Target, a GAF domain-containing protein from Paraglaciecola (possibly a single domain of it): MLNKLNIDDFELYLFNPRNKTLAITAAFTEKQPILLDLLVIPDITLGEGLIGKAAKSLVAQSIEDLRLNSDVEQNKSYNLSAFIVPIVTDDKLIGVIYCASKMVAAFTLQLQKSLNTISSITAIKMEKIGQ

Starting design, a 94-residue minibinder: SMEEEFEKLLEDAMEYFSDPAELADFLAYGIAIFSLEDVGEEELEEVLGAAKEEMKERVEKGEFKKISESDVDEIFEKFEKFFEKFYEEEEEEE

The site is a largely hydrophobic surface formed by a target helix (Q110 to I129), strand residues including F10, L12 and F28, and loops near the N-terminus and around K31. Binder helix 1 lies along the target helix, while binder helix 2 reaches across to the strands and loops. All structures and changes in binding described here are computed, not measured.

The first candidate is E63->K. Binder E63 sits in a loop, near the like charge of target D37. The variant is annotated as strongly affinity-lowering in the prediction. K63 forms a salt bridge with D37, while binder L27 loses its packing on target I118. Replacing repulsion with attraction would normally help, and the contacts do not explain the size of the drop.

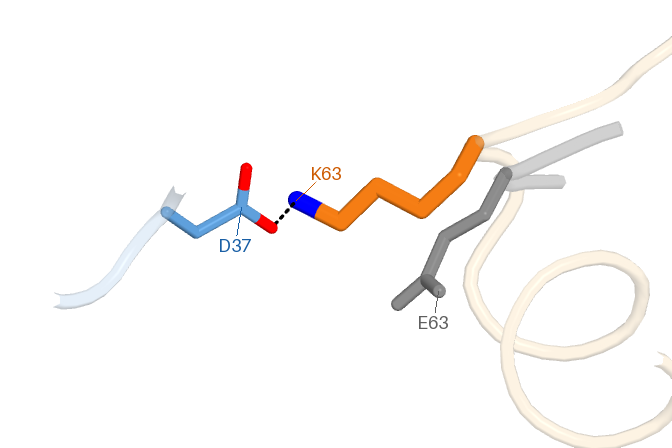
E63->K beside target D37, with the old side chain in gray, the new one in orange and target residues in blue. These views use one predicted model apiece and draw its polar contacts as dashes; only those that persist from model to model count as bonds in the text.

A24->I changes a binder helix 2 alanine that rests on target strand residues L12 and T25. The variant probably binds much worse, according to the model. No reliable pose emerges. The helix likely sits too close to the strands here to admit a larger, branched side chain.

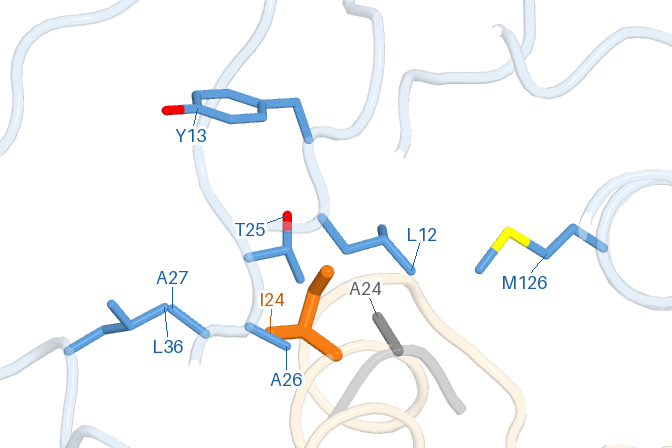
A24->I laid onto the earlier design's pose, near target L12, T25 and A27.

M2->E and S18->Y come together. Binder M2, in helix 1, has no consistent target contact, and loop residue S18 only grazes target I129. The pair is predicted to be a hit comparable to the working design. E2 packs on target N3 and hydrogen-bonds to its backbone, while Y18 brushes target K125 and I129. Binder E3, D38 and F86 also gain contacts at the target's N-terminus. These peripheral additions seem to be worth little, and neither mutation is kept.

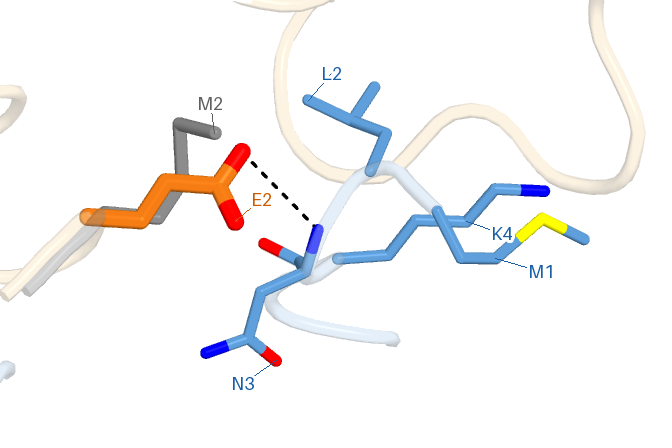
M2->E beside target M1, L2, N3 and K4.

L23->A shortens a binder helix 2 leucine that packs against target K125 and M126. The prediction marks this variant as sharply affinity-lowering. It has no dependable pose. Alanine presumably cannot span the distance to the target helix, leaving a gap where leucine fits.

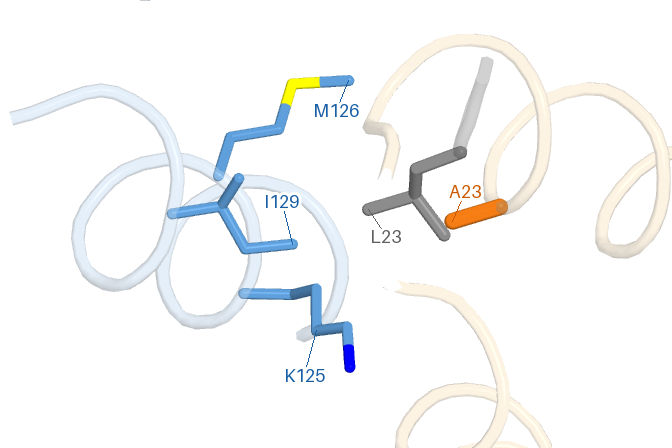
L23->A with target K125, M126 and I129.

The next candidate combines S35->F and F86->W. Binder S35, in helix 2, touches target L5 and I7 and makes a backbone hydrogen bond to target K31; F86, in helix 4, skims target M1. Predicted binding is much worse. F35 keeps L5 and I7 and reaches target L111, S114 and L115, but the K31 bond is gone, and W86 has no steady contact. The binder shifts, gaining a salt bridge from its E15 to target K128 and losing L27's contact with target I118. The ring at 35 may wedge the binder out of place, though the two mutations are not separated here.

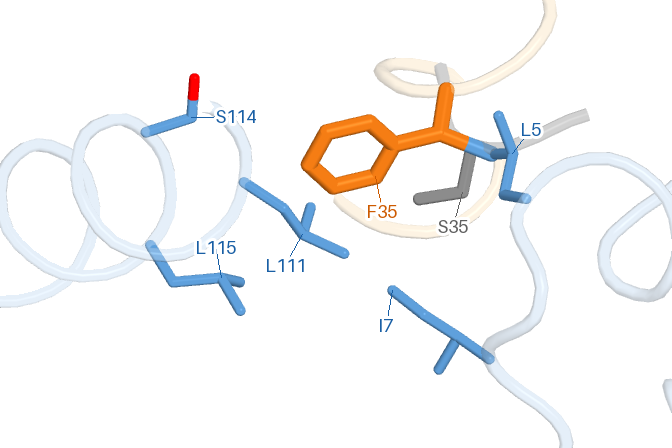
S35->F with target L5, I7, L111, S114 and L115, the old binder laid onto the new pose.

D19->F alters a binder loop aspartate in marginal contact with target I129. The model rates it a far weaker hit than the working design. It cannot be placed on the target with confidence, and so slight an original contact does not explain why. An aspartate just ahead of a helix often caps it, so D19 may be supporting the start of helix 2.

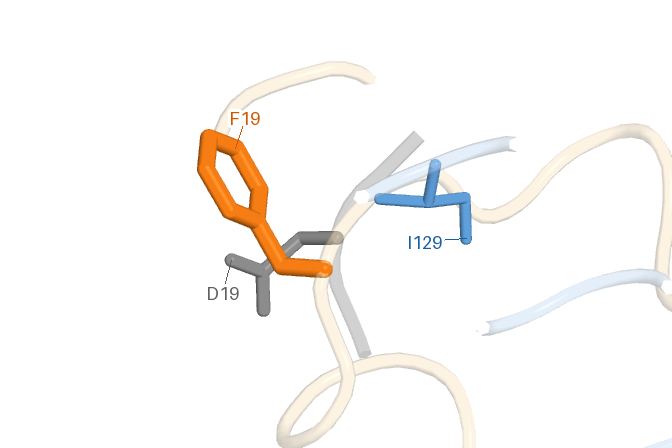
D19->F laid onto the earlier design's pose, beside target I129.

L27->V trims a binder helix 2 leucine that leans on target I118. The variant is annotated as affinity-enhancing in the computed comparison. V27 packs on target strand residue L12 instead. The shorter side chain is still hydrophobic and plausibly lets helix 2 settle more comfortably between the target's helix and strands. The working design now carries V27.

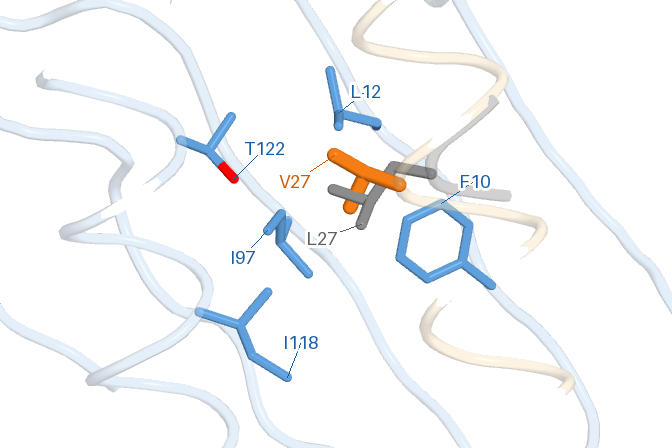
L27->V among target F10, L12, I118 and T122.

L23->F is paired with D38->V. In the working design, binder L23 contacts target K125, M126 and I129, and loop residue D38 packs on target K4 and forms a salt bridge with it. The variant is expected to bind far worse. No credible pose is found. Phenylalanine may crowd the target helix, and valine cannot pair with a lysine's charge, so either could be responsible. Together with L23->A, this suggests that leucine is about the size the space allows.

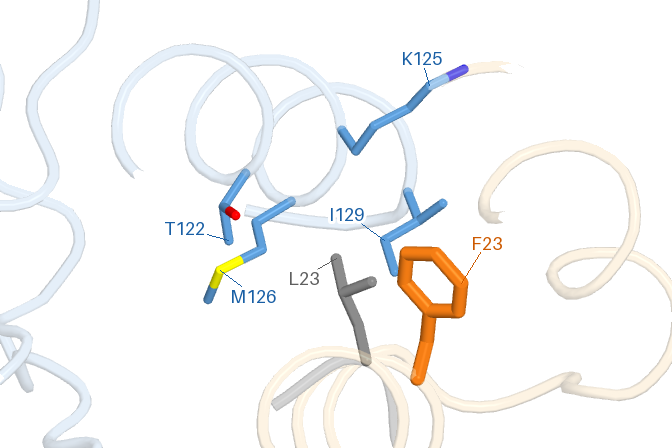
L23->F with target T122, K125, M126 and I129.

E7->D removes one methylene from a binder helix 1 glutamate that hydrogen-bonds to target S114 and packs on S114 and T117. The result is a much weaker predicted hit. D7 only brushes target T117 and I121, and the pose moves. Binder I31, A32 and F34 lose contact with target I7, F28 and L5, respectively. Since the charge is unchanged, the likely issue is reach, with effects that spread to helix 2.

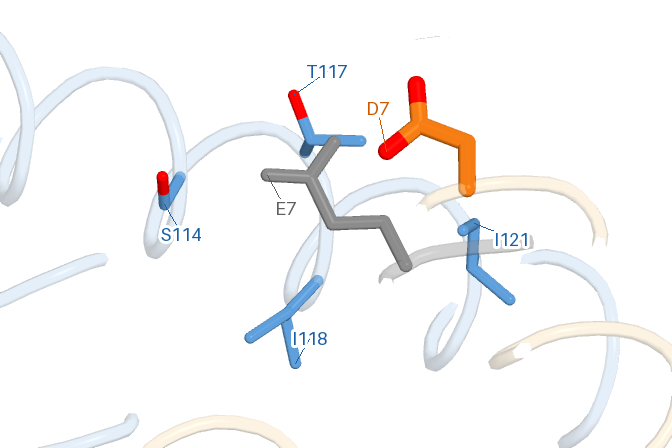
E7->D along target S114, T117, I118 and I121.

E11->D comes with E43->L. Binder E11, in helix 1, lies against target I121, while E43, in helix 3, makes no lasting target contact. The computed annotation is strongly affinity-lowering. The complex has no well-defined pose. Aspartate offers less carbon to lay on I121 and favors helices less than glutamate does, but an effect of L43 on the binder's fold cannot be excluded.

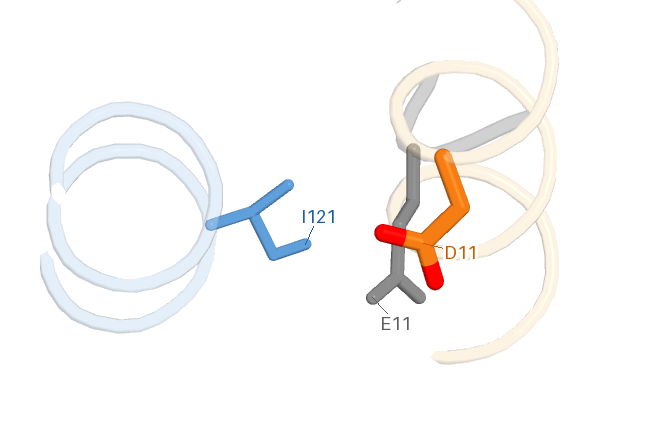
E11->D laid onto the earlier design's pose, next to target I121.

Next are L9->A and E37->P. Binder L9, in helix 1, has no regular contact with the target, and loop residue E37 just reaches target L5. By the model's estimate, this variant probably binds far worse. Its placement is uncertain, and the old interface contacts offer little explanation. Alanine might weaken the binder's internal packing, or proline might constrain the loop after helix 2.

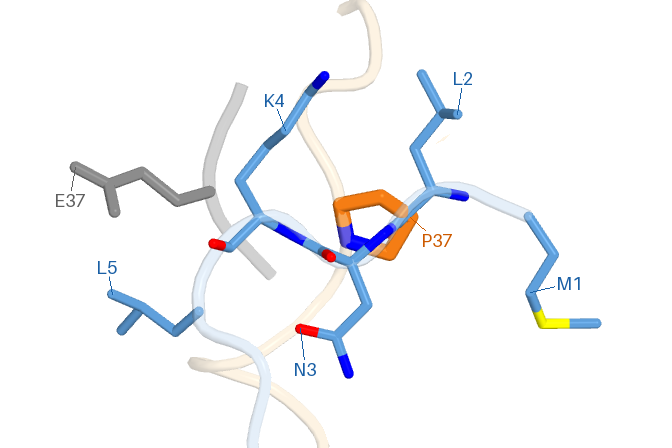
E37->P laid onto the earlier design's pose, near target residues M1 to L5.

M14->Y is combined with A32->V. Binder M14, in helix 1, packs on target I121, T122 and K125, and A32, in helix 2, on target F28. The predicted hit is on a par with the working design. Y14 keeps the same neighbors and adds a hydrogen bond to T122, while V32 meets target M1 and L2 in a shifted pose. Binder A28 and Y29 pick up target F28, binder E7 trades target S114 for I121, and binder I31 loses target I7. Gains and losses appear to cancel, so the S114 hydrogen bond may be replaceable. The pair is not carried forward.

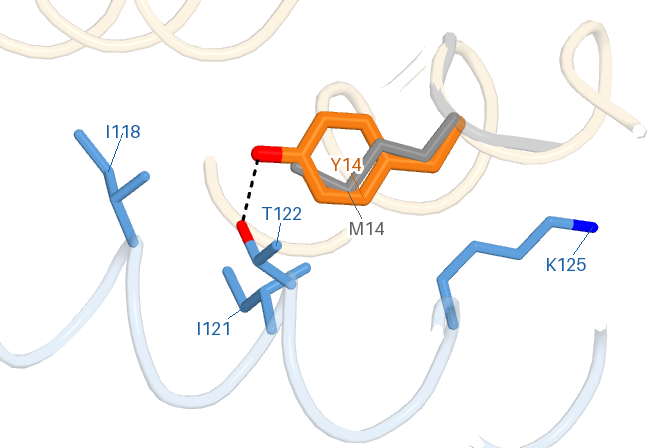
M14->Y with target I118, I121, T122 and K125.

P20->V and I31->Q both fall in binder helix 2. P20 rests on target I129, and I31 sits among target I7, F10, F28 and I118. The variant is annotated with a large predicted loss of affinity. No trustworthy pose results. A polar amide is probably a poor match for that hydrophobic pocket, although losing the proline that starts the helix could also contribute.

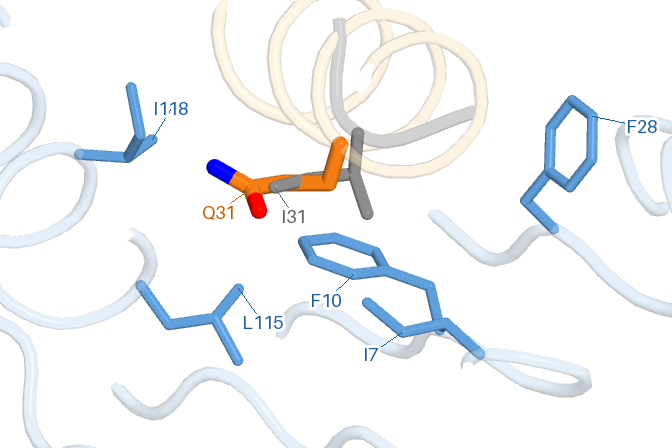
I31->Q among target I7, F10, F28, L115 and I118.

E11->D returns, this time with I31->F. Binder E11 packs on target I121, and I31 occupies the pocket lined by target I7, F10, F28 and I118. Modelled binding is much worse. D11 forms a salt bridge with target K125, and F31 adds target L5 and L115 to the pocket contacts. The pose shifts: binder E3 meets target T117, binder F6 meets I118 and I121, and binder E7 leaves S114 and T117. The larger ring may be displacing helix 1, but D11 is now present in two poorly ranked variants and remains a suspect.

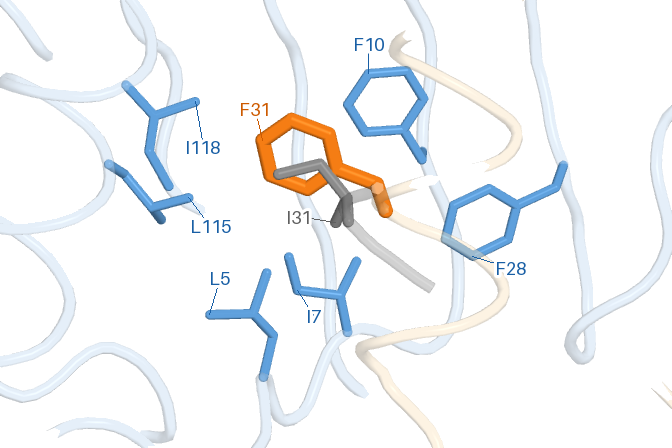
I31->F among target L5, I7, F10, F28, L115 and I118.

E3->K is tested with I31->V. Binder E3, in helix 1, lightly touches target Q110 and S114, while I31 again starts from its pocket between target I7, F10, F28 and I118. The variant is predicted to be a far weaker hit. K3 has no stable target contact, and V31 retains only F10. The pocket looks underfilled in this combination, but the charge reversal could equally be behind the loss.

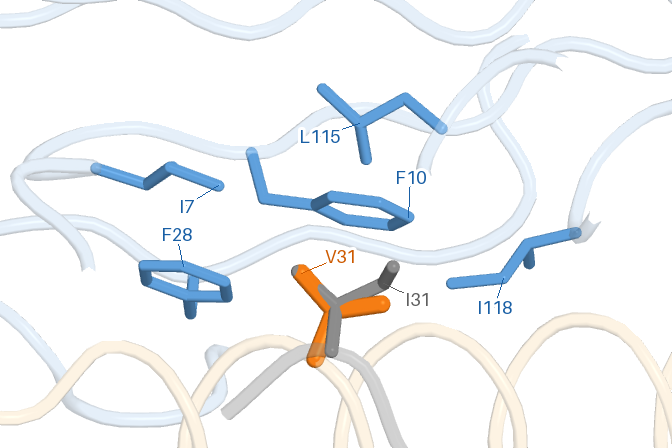
I31->V with target I7, F10, F28, L115 and I118.

S35->Y replaces a binder serine that, in the working design, only grazes target L5. The prediction labels it heavily affinity-lowering. Y35 packs on target L5, I7 and L111, while binder E7 loses its packing on target S114 and binder I31 loses target I7. This single mutation echoes the S35->F result and suggests that an aromatic ring here gains contacts at the expense of the surrounding fit.

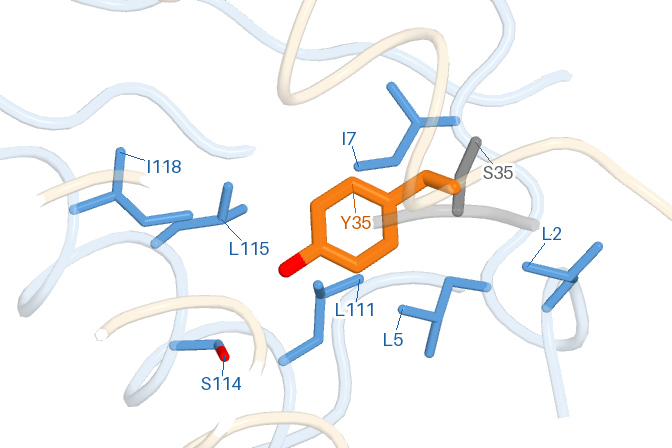
S35->Y near target L5, I7, L111 and S114.

E11->P is paired with D19->Q. Binder E11 lies on target I121, and D19 is at the fringe of target I129. The variant is expected to bind much worse. The model settles on no convincing pose. Proline within helix 1 removes a backbone hydrogen bond and likely distorts it, and glutamine would be a poorer cap for helix 2. Their shares of the loss are unknown.

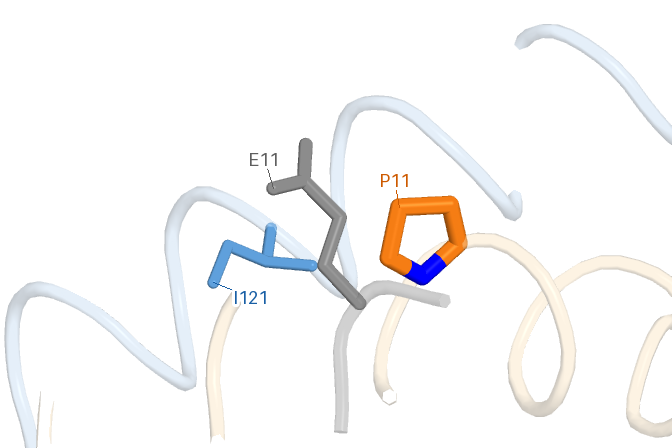
E11->P laid onto the earlier design's pose, beside target I121.

I31->V now comes with A32->Y. Binder I31 contacts target I7, F10, F28 and I118, and its neighbor A32 touches target F28. The pair is predicted to be a stronger hit than the working design. V31 holds F10, F28 and I118, while Y32 packs on target F28, K31 and P33 and hydrogen-bonds to the backbone of K31. Tyrosine plausibly suits this pocket rim because it offers both a flat packing surface and a hydroxyl. V31 fares very differently here than with K3, so its value may depend on context, and neither mutation can be credited alone. Both enter the working design.

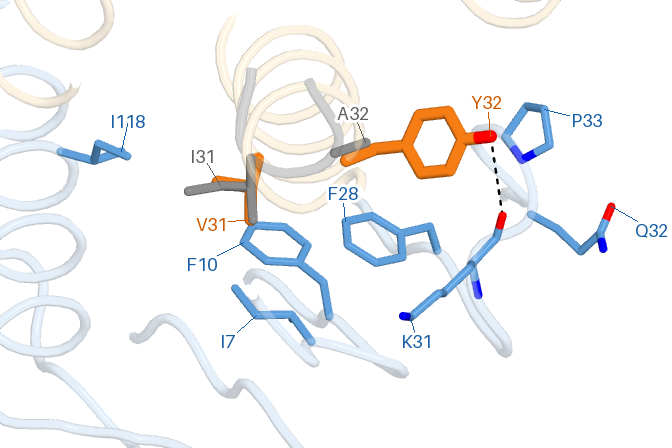
I31->V and A32->Y with target F10, F28, K31, P33 and I118.

The best design overall carries L27->V, I31->V and A32->Y. It is predicted to bind far better than the start, with a confidently modelled interface.

Final design: SMEEEFEKLLEDAMEYFSDPAELADFVAYGVYIFSLEDVGEEELEEVLGAAKEEMKERVEKGEFKKISESDVDEIFEKFEKFFEKFYEEEEEEE

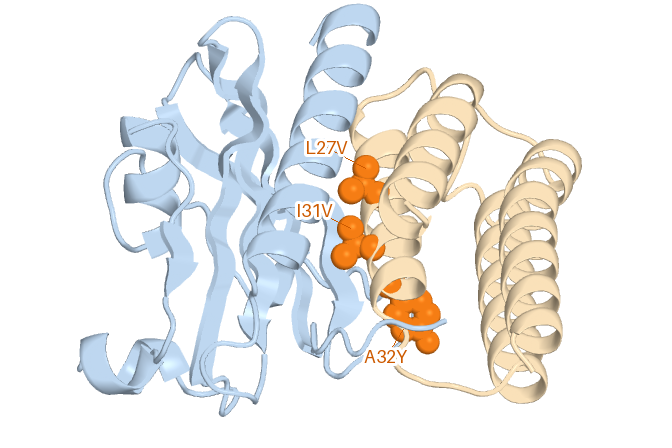
The whole final complex, with the target in pale blue, the binder in pale orange and side chains that differ from the start as orange spheres.

For this target, the predictions favor a closely fitted hydrophobic face on binder helix 2. That means alanine at 24 against target L12 and T25, leucine at 23 against K125, M126 and I129, and valine at 27 against L12 and T122. Binder A28 rests on target F10, and a compact aliphatic residue at 31 fills the pocket of target F10, F28 and I118. Valine is favored there together with tyrosine at 32, which reaches the target's K31 loop.

On binder helix 1, the predictions favor keeping the reach of glutamate at 7, toward target S114 and T117, and probably at 11, over I121. Binder L10 and M14 supply hydrophobic packing on the same target helix, and binder E15 pairs with target K125.

The predictions argue against extra bulk at binder position 24, aromatic rings at 35, a shortened side chain at 7 or 23, phenylalanine in place of D19, and lysine at 63. Glutamine or phenylalanine at 31 and proline at 11 or 37 also look risky, though they appear only in pairs. Added contacts or a new salt bridge do not by themselves improve predicted binding, and they often come with lost packing elsewhere in the interface.